Shaping a nanobody against a phage head morphogenesis domain

An arginine on one of the target's strands marked out this site, offering a charge right beside a hydrophobic patch of leucine and valine. The target was a phage head morphogenesis domain-containing protein, possibly just one domain of it, and the binder was a 122-residue nanobody. Nobody measured binding here; all structures and outcomes were computed predictions.

Target sequence: MAKKEIDSASIHANRMAKLNSASSSYGCRTLFMHLSALRPDTRTSHAARHGKLFTADQVREWYARDGNSEGCRCSLVEVLVDEQGVPLAPMLVERARQTFEKMKAKGLGDWTREL

Starting nanobody: QVQLQESGGGLVQAGGSLRLSCAASGNFFLPLEMGWYRQAPGKEREFVASINVFGETKYADSVKGRFTISRDNAKNTVYLQMNSLKPEDTAVYYCAVLELLYGRGFRKYLYWGQGTQVTVSS

Predicted structure:
Amino acid sequence: MAKKEIDSASIHANRMAKLNSASSSYGCRTLFMHLSALRPDTRTSHAARHGKLFTADQVREWYARDGNSEGCRCSLVEVLVDEQGVPLAPMLVERARQTFEKMKAKGLGDWTREL
Amino acid sequence: QVQLQESGGGLVQAGGSLRLSCAASGNFFLPLEMGWYRQAPGKEREFVASINVFGETKYADSVKGRFTISRDNAKNTVYLQMNSLKPEDTAVYYCAVLELLYGRGFRKYLYWGQGTQVTVSS
Repeated sequence: MAKKEIDSASIHANRMAKLNSASSSYGCRTLFMHLSALRPDTRTSHAARHGKLFTADQVREWYARDGNSEGCRCSLVEVLVDEQGVPLAPMLVERARQTFEKMKAKGLGDWTREL
Repeated sequence: QVQLQESGGGLVQAGGSLRLSCAASGNFFLPLEMGWYRQAPGKEREFVASINVFGETKYADSVKGRFTISRDNAKNTVYLQMNSLKPEDTAVYYCAVLELLYGRGFRKYLYWGQGTQVTVSS
């Protein structure tokens, strides 16, 4: 059976559900890491968020403006952090950084020159 | 190699407003806390305001209710809205950023801007 492509509205609904179910156990706090697709057609404003950390409210506010939810294929990753905001699993953020630099070096989209 | 660029300083009459900005530029990084300090001639540098990655803010008593700090994590930029300015607010304002550096584990480093002059005339 062929897989059905998930549309932009469904992707956004899943994003919002993840924000509403944030975990808070074991003395950890939670932030959300933005992961952009980093394709040649990725909007520069979306690529700029790749690997950066946001509160749930910051994510809600950003997706509510400027059509940011429309056509967006970016994902959110829940990141457990300490009380100062330091990620408990630092390799998760380091991998995002490495991916960003690799895709930027390809030079295949406006965001690679603008960032 | 993080560089901090303050802007928005200047001369204003008492009761006026200014908005300071501090943009952190450089390669990919994670600022944990961003803030503002100030130093008047002949005085020690003093804390003004800070905001952490969770959006939690702190203010010096002398500026509470008049100054508002905010940040844009995607742009790595911190703002200070200064309202109801008084001559005693005259100082050089310095941006400060506590950065989480990658490498051999996480390390914290405190960066300072070069400062922007704010002058409030009576």

Numbering runs sequentially along each chain, with no antibody scheme. At the start, binder E56 in CDR2 formed a salt bridge with that arginine, target R29, while binder F54 lay against target R29, L31, V81 and the E83 to G85 loop. CDR1 and CDR3 covered the rest of that loop and the helix carrying target P90, V93 and R97. Framework residues N73 and A74 hydrogen bonded to target L53 and K52. All substitutions below are in the binder, and each variant was compared with the parent sequence, meaning the best design up to that point.

Under Y102M, the interface was predicted to become stronger. The CDR3 tyrosine had rested on target V93 and R97, whereas methionine kept only V93. A flexible, nonpolar side chain is a reasonable partner for valine, but the contacts did not explain the gain. This became the parent sequence.

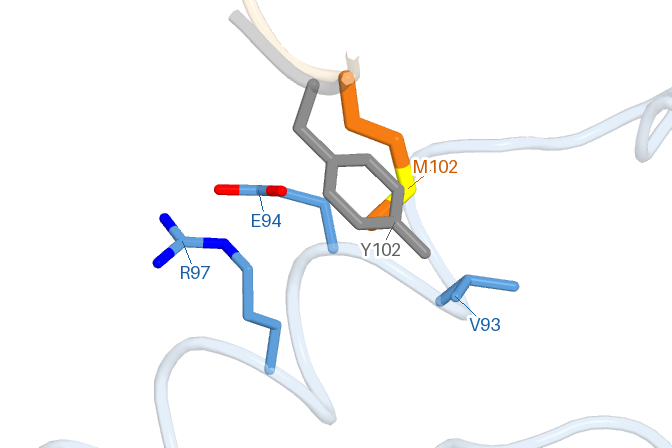
Y102M near target V93, E94 and R97, with the old side chain gray, the new one orange and target residues blue. Dashes in these pictures mark polar contacts in a single prediction; a bond that most other predictions lack is treated as absent in the text.

Predicted affinity after F28L/V53A/F54Y stood about level with that of the parent sequence, which was kept. In CDR1, leucine gave up the phenylalanine's contacts with target H50, G51, K52 and R97, and in CDR2 alanine lost the valine's packing on target L31. The new tyrosine stayed on target R29, L31 and V81 and hydrogen bonded to the backbone of D82 and G85, possibly offsetting those losses.

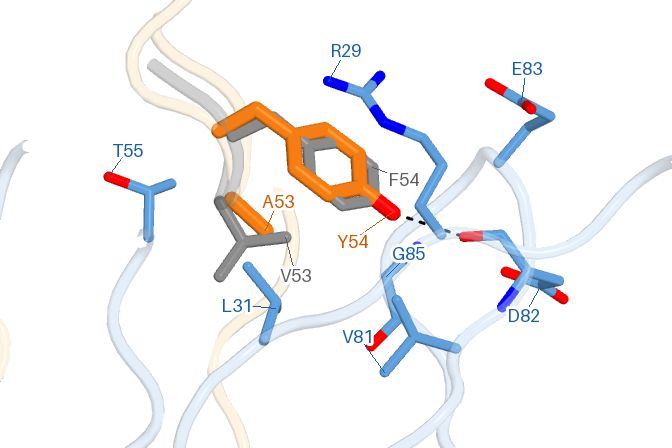
F54Y and V53A with target R29, L31, V81, D82 and G85.

F28Y/L32V/F54N greatly weakened predicted binding, and no reliable bound arrangement emerged. In the parent sequence, binder L32 had covered target G85 and V86, and binder F54 the patch around target L31. Shortening one and making the other small and polar could have stripped away hydrophobic packing, though F28Y may also have contributed.

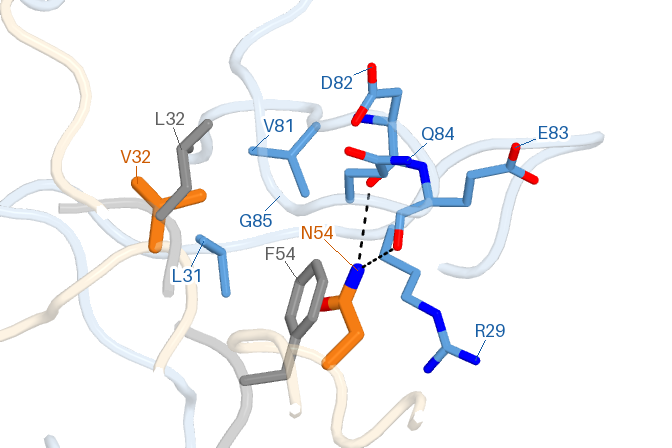
F54N and L32V near target R29, L31, V81 and G85.

With L32F/F54Y/F106M, the modelled interface became much weaker, again without a trustworthy placement. Tyrosine at 54 had already been tolerated in another combination. That shifted suspicion toward the larger ring at 32, beside target G85 and V86, or the loss of binder F106 from target P90, without separating them.

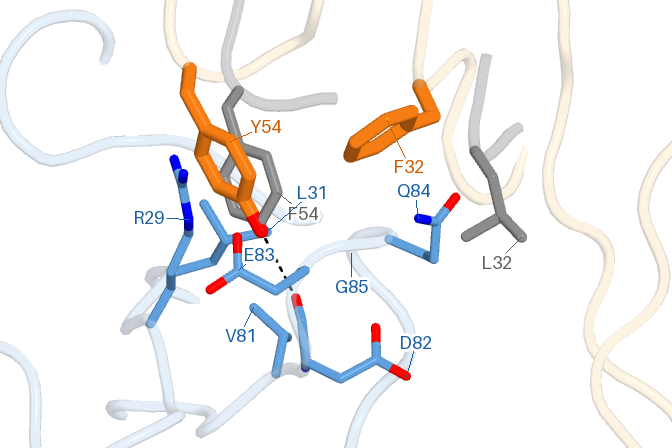
F54Y and L32F near target R29, L31, V81 and G85.

After N27S/F28L/L32I, computed affinity roughly matched that of the parent sequence, so nothing was carried forward. Serine, like asparagine, only grazed target E101. Leucine at 28 again had no lasting contact, but neighboring binder F29 moved onto target V93, E94 and R97, apparently compensating. Isoleucine at 32 kept target V86 but not G85, and binder M102 left target V93.

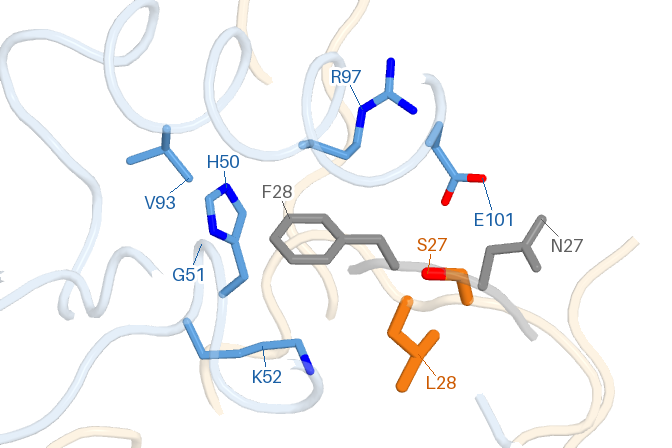
F28L and N27S with target H50, G51, K52, R97 and E101.

F28D/V53Q/K108H sharply reduced predicted binding and left the nanobody's position uncertain. It replaced a packed ring with a charge, put a polar amide where valine had met target L31, and removed the CDR3 lysine that hydrogen bonded to target Q84. Any of these could have mattered.

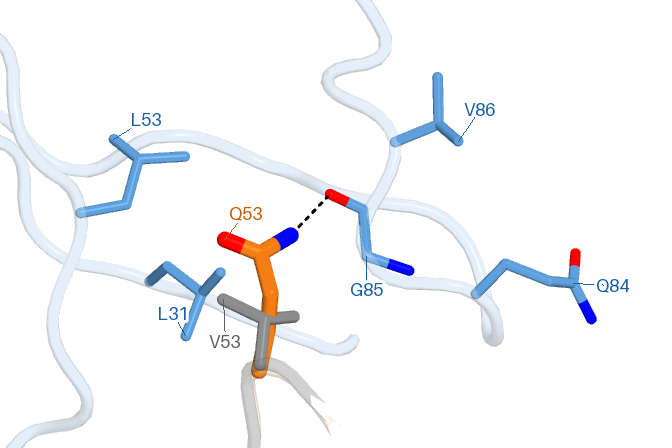
V53Q near target L31, Q84, G85 and V86.

Under V53A/F54Y/E56H, the interface was expected to become far weaker, and no dependable complex was obtained. The first two substitutions had been tolerated alongside F28L, making E56H the likeliest cause. A mostly neutral histidine would be a poor stand-in for the glutamate paired with target R29.

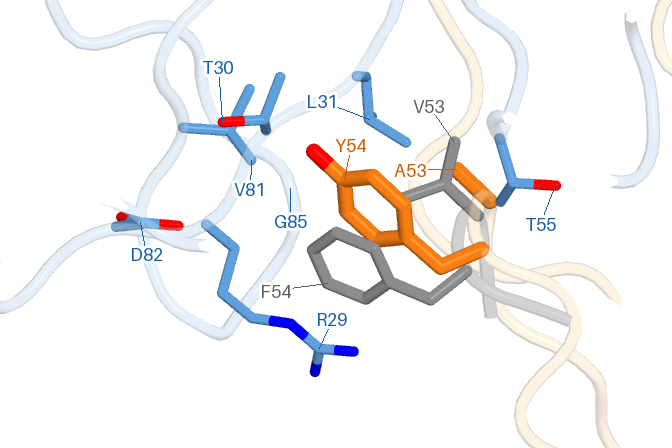
F54Y and V53A, with the variant laid onto the earlier design's pose, near target R29, L31 and V81.

Predicted affinity after L30W/F54G/E56R fell far below that of the parent sequence. Tryptophan in CDR1 reached target P87 and V93 as well as L53, and binder V53 picked up target G85. However, glycine traded all the ring's packing for a backbone hydrogen bond to target R29, and arginine replaced the salt bridge with a glancing approach between like charges. The CDR2 losses offered a plausible explanation, although tryptophan's bulk could also have hurt.

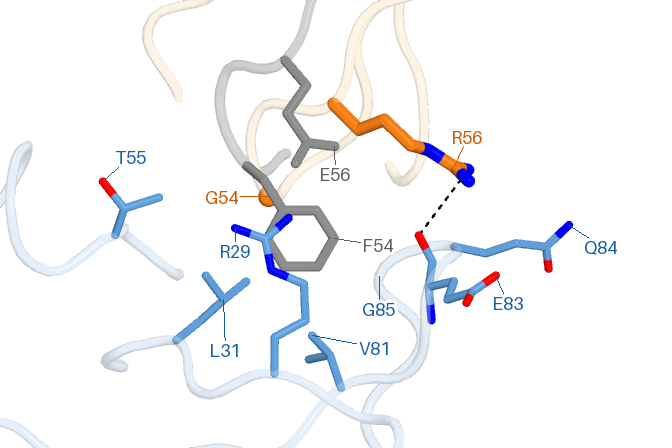
F54G and E56R with target R29, L31, V81 and E83.

V53S/F106V/L110E improved predicted binding and became the parent sequence. Serine only brushed target L31, valine largely withdrew from target P90, and CDR3 position 110 had no steady contact before or after. The gains appeared elsewhere: binder F29 settled on target R97 and F100, and binder A74 on target A48, while binder F28 released target G51, K52 and R97. Smaller side chains may have let the nanobody seat differently, but no single substitution could be credited.

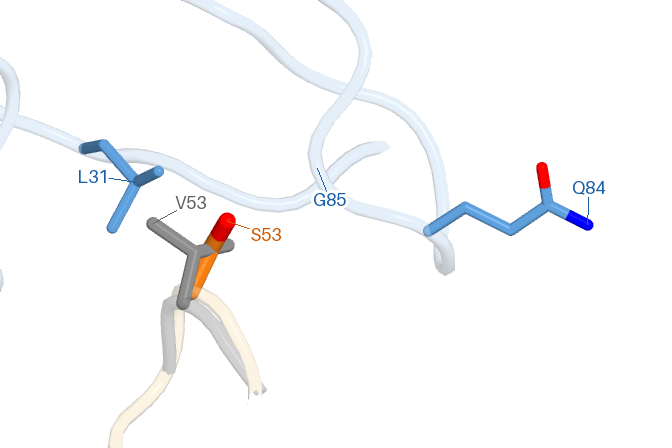
V53S beside target L31, Q84 and G85.

With F29Y/T57I/M102Y, the predicted interface weakened greatly and the nanobody shifted. Tyrosine at 29 left target R97 and F100, lying on G51 and K52 with a backbone hydrogen bond to L53. Residue 102 moved from target P90, V93 and E94 to P87 and V93, while CDR2 position 57 stayed out of contact. New contacts from binder N73 to target E61 and binder V106 to target V86 evidently did not make up for changes that included binder L32 leaving target G85 and V86, and binder L30 leaving target V93.

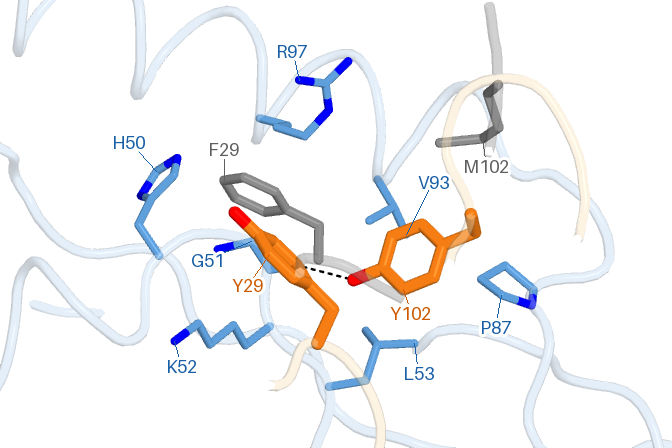
F29Y and M102Y with target G51, K52, L53, P87, V93 and R97.

Modelled affinity after F28L/E99D/M102Y rose above that of the parent sequence, and all three were carried forward. Position 28 was by now peripheral, and CDR3 position 99 made no steady contact with either acid. The restored tyrosine lay on target P90, M91 and E94, a different spot from its original one. Binder F29 gained target V93 and E94 while losing F100, and binder L30 left target V93. The two rings seemed to share the helix well, suggesting that the preferred residue at 102 depended on its surroundings.

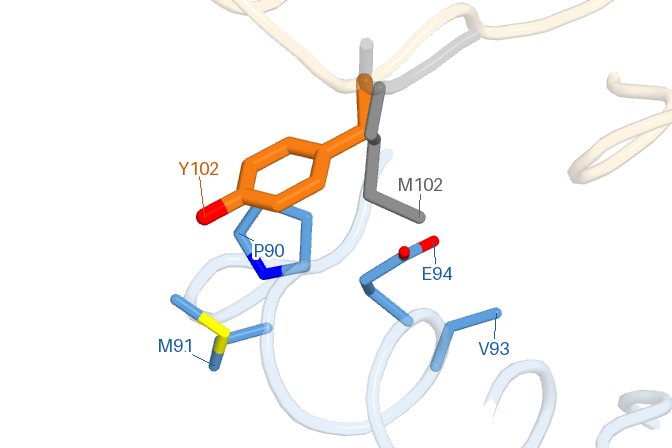
M102Y with target P90, M91, V93 and E94.

V106L had essentially no effect on predicted binding and was not kept. Valine had only skimmed target V86 and P90, and the longer leucine packed against P90. That extra contact apparently counted for little.

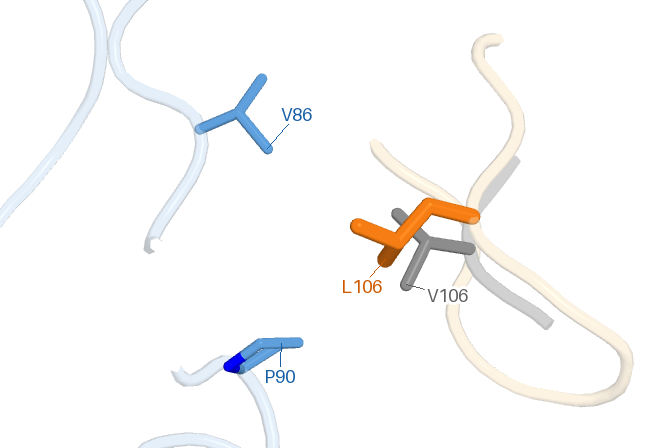
V106L beside target V86 and P90.

Under L30F, the computed interface became much weaker. Both side chains touched target L53 and P87, so the contacts alone did not explain it. A rigid ring may fit that space less well than leucine, which would also agree with the earlier tryptophan variant.

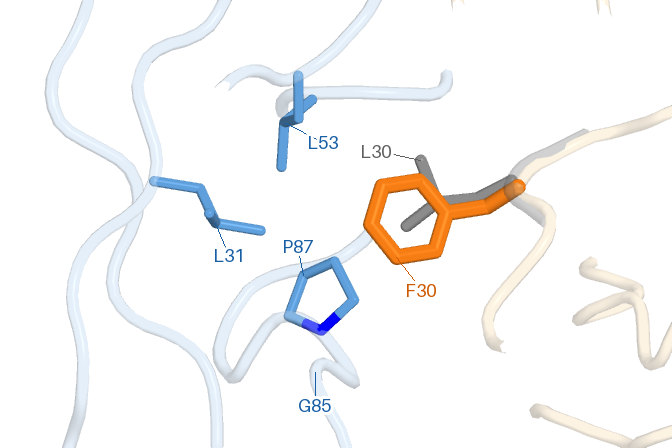
L30F with target L31, L53, G85 and P87.

Predicted affinity after N27Y/F54W/V106R stood well below that of the parent sequence, and the binder sat differently. Tyrosine reached target A48 and L115, tryptophan kept most of the phenylalanine's patch but exchanged target E83 for T55, and arginine found no stable partner. Meanwhile binder F29 lost target V93, and binder Y102 lost target M91 and E94. The added bulk may have pulled both rings out of place on the helix.

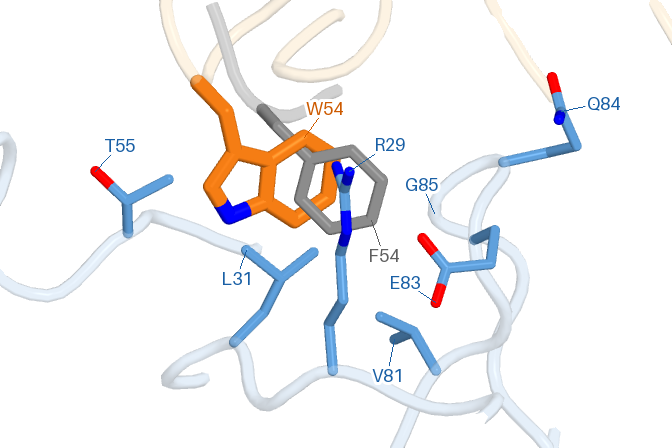
F54W with target R29, L31, T55, V81 and G85.

S53D/L100Y/Y102S severely weakened predicted binding, leaving no credible docking. Aspartate put a charge near target L31, tyrosine enlarged the CDR3 leucine that had rested on target V86, and serine removed the ring from target P90, M91 and E94. Each was a plausible liability, and none was tested alone.

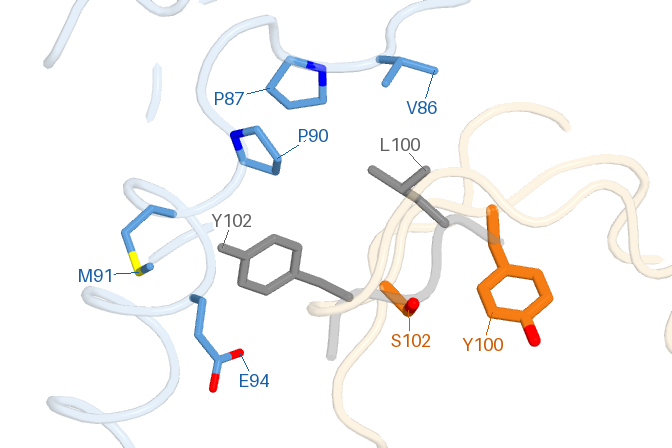
Y102S and L100Y, with the variant laid onto the earlier design's pose, near target V86, P90, M91 and E94.

With S53V/E56D/V106F, the interface was predicted to become far weaker. Locally it looked sound: valine regained target L31, phenylalanine covered target V86 and P90, and aspartate still formed the salt bridge with target R29. Yet binder A74 came off target A48 and R49. The shorter acid or the two restored hydrophobic side chains may have disturbed how the framework sat.

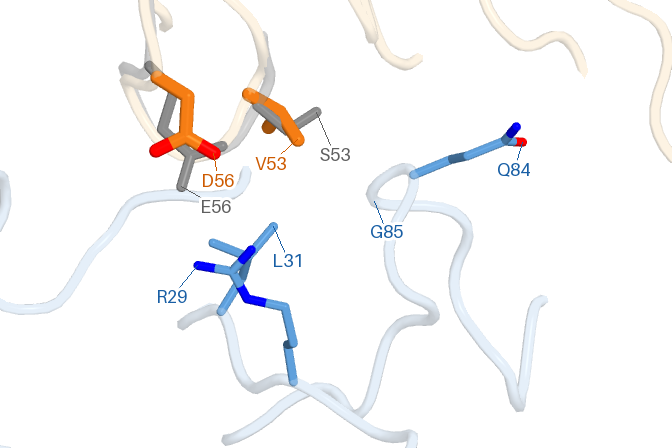
S53V and E56D with target R29, L31, Q84 and G85.

Expected affinity after F29Y stood below that of the parent sequence. Phenylalanine had covered target V93, E94 and R97, while tyrosine held only R97. The added hydroxyl probably suited this position poorly, consistent with the earlier variant containing it.

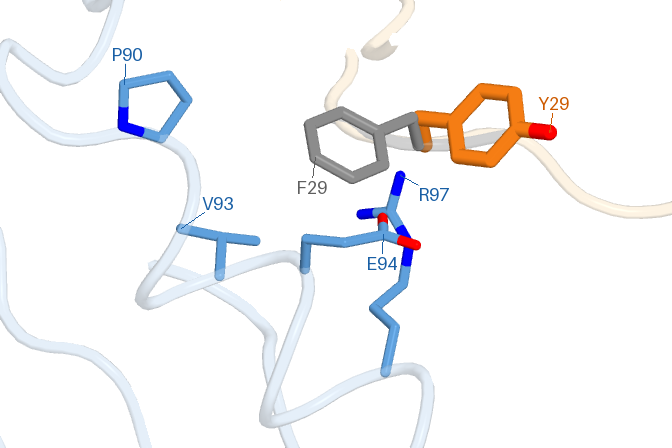
F29Y with target P90, V93, E94 and R97.

The best design overall carried F28L/V53S/E99D/F106V/L110E, with position 102 back at its original tyrosine. Its interface was modelled with confidence, and it was predicted to bind far better than the start.

Final nanobody: QVQLQESGGGLVQAGGSLRLSCAASGNLFLPLEMGWYRQAPGKEREFVASINSFGETKYADSVKGRFTISRDNAKNTVYLQMNSLKPEDTAVYYCAVLDLLYGRGVRKYEYWGQGTQVTVSS

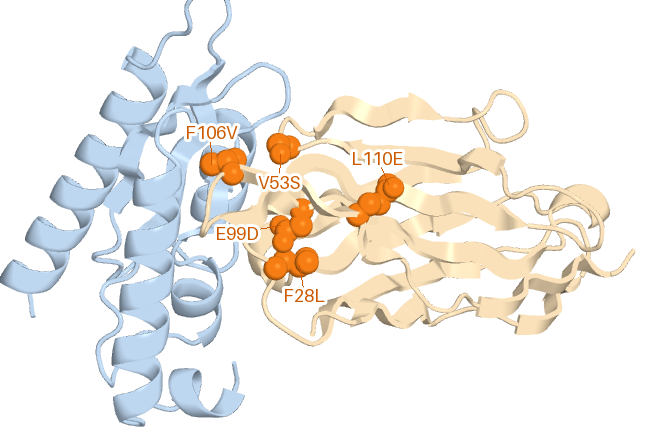
The whole final complex, with the target pale blue, the binder pale orange and side chains that differ from the start as orange spheres.

For this target, the predictions favored an aromatic ring at binder 54 over target R29, L31 and V81, with glutamate at 56 pairing with that arginine. On the helix, they favored binder F29 against target V93, E94 and R97, and binder Y102 against target P90, M91 and E94, although methionine served at 102 in an earlier setting. Between these patches, leucine was retained at binder 30, on target L53 and P87, and at 32 and 100, on target V86. Binder K108 kept its hydrogen bond to target Q84, and framework N73 and A74 held the stretch from target A48 to L53, though these contacts were not tested individually.

Modest side chains sufficed at binder 28, 53 and 106. The clearest things to avoid, on these predictions, were phenylalanine at 30 and tyrosine at 29, each unfavorable on its own. Every variant that removed the ring at 54 or changed the glutamate at 56 also fared badly, but always alongside other substitutions. Overall, the models favored keeping both aromatic patches and the framework seated together over adding bulk to gain one more local contact.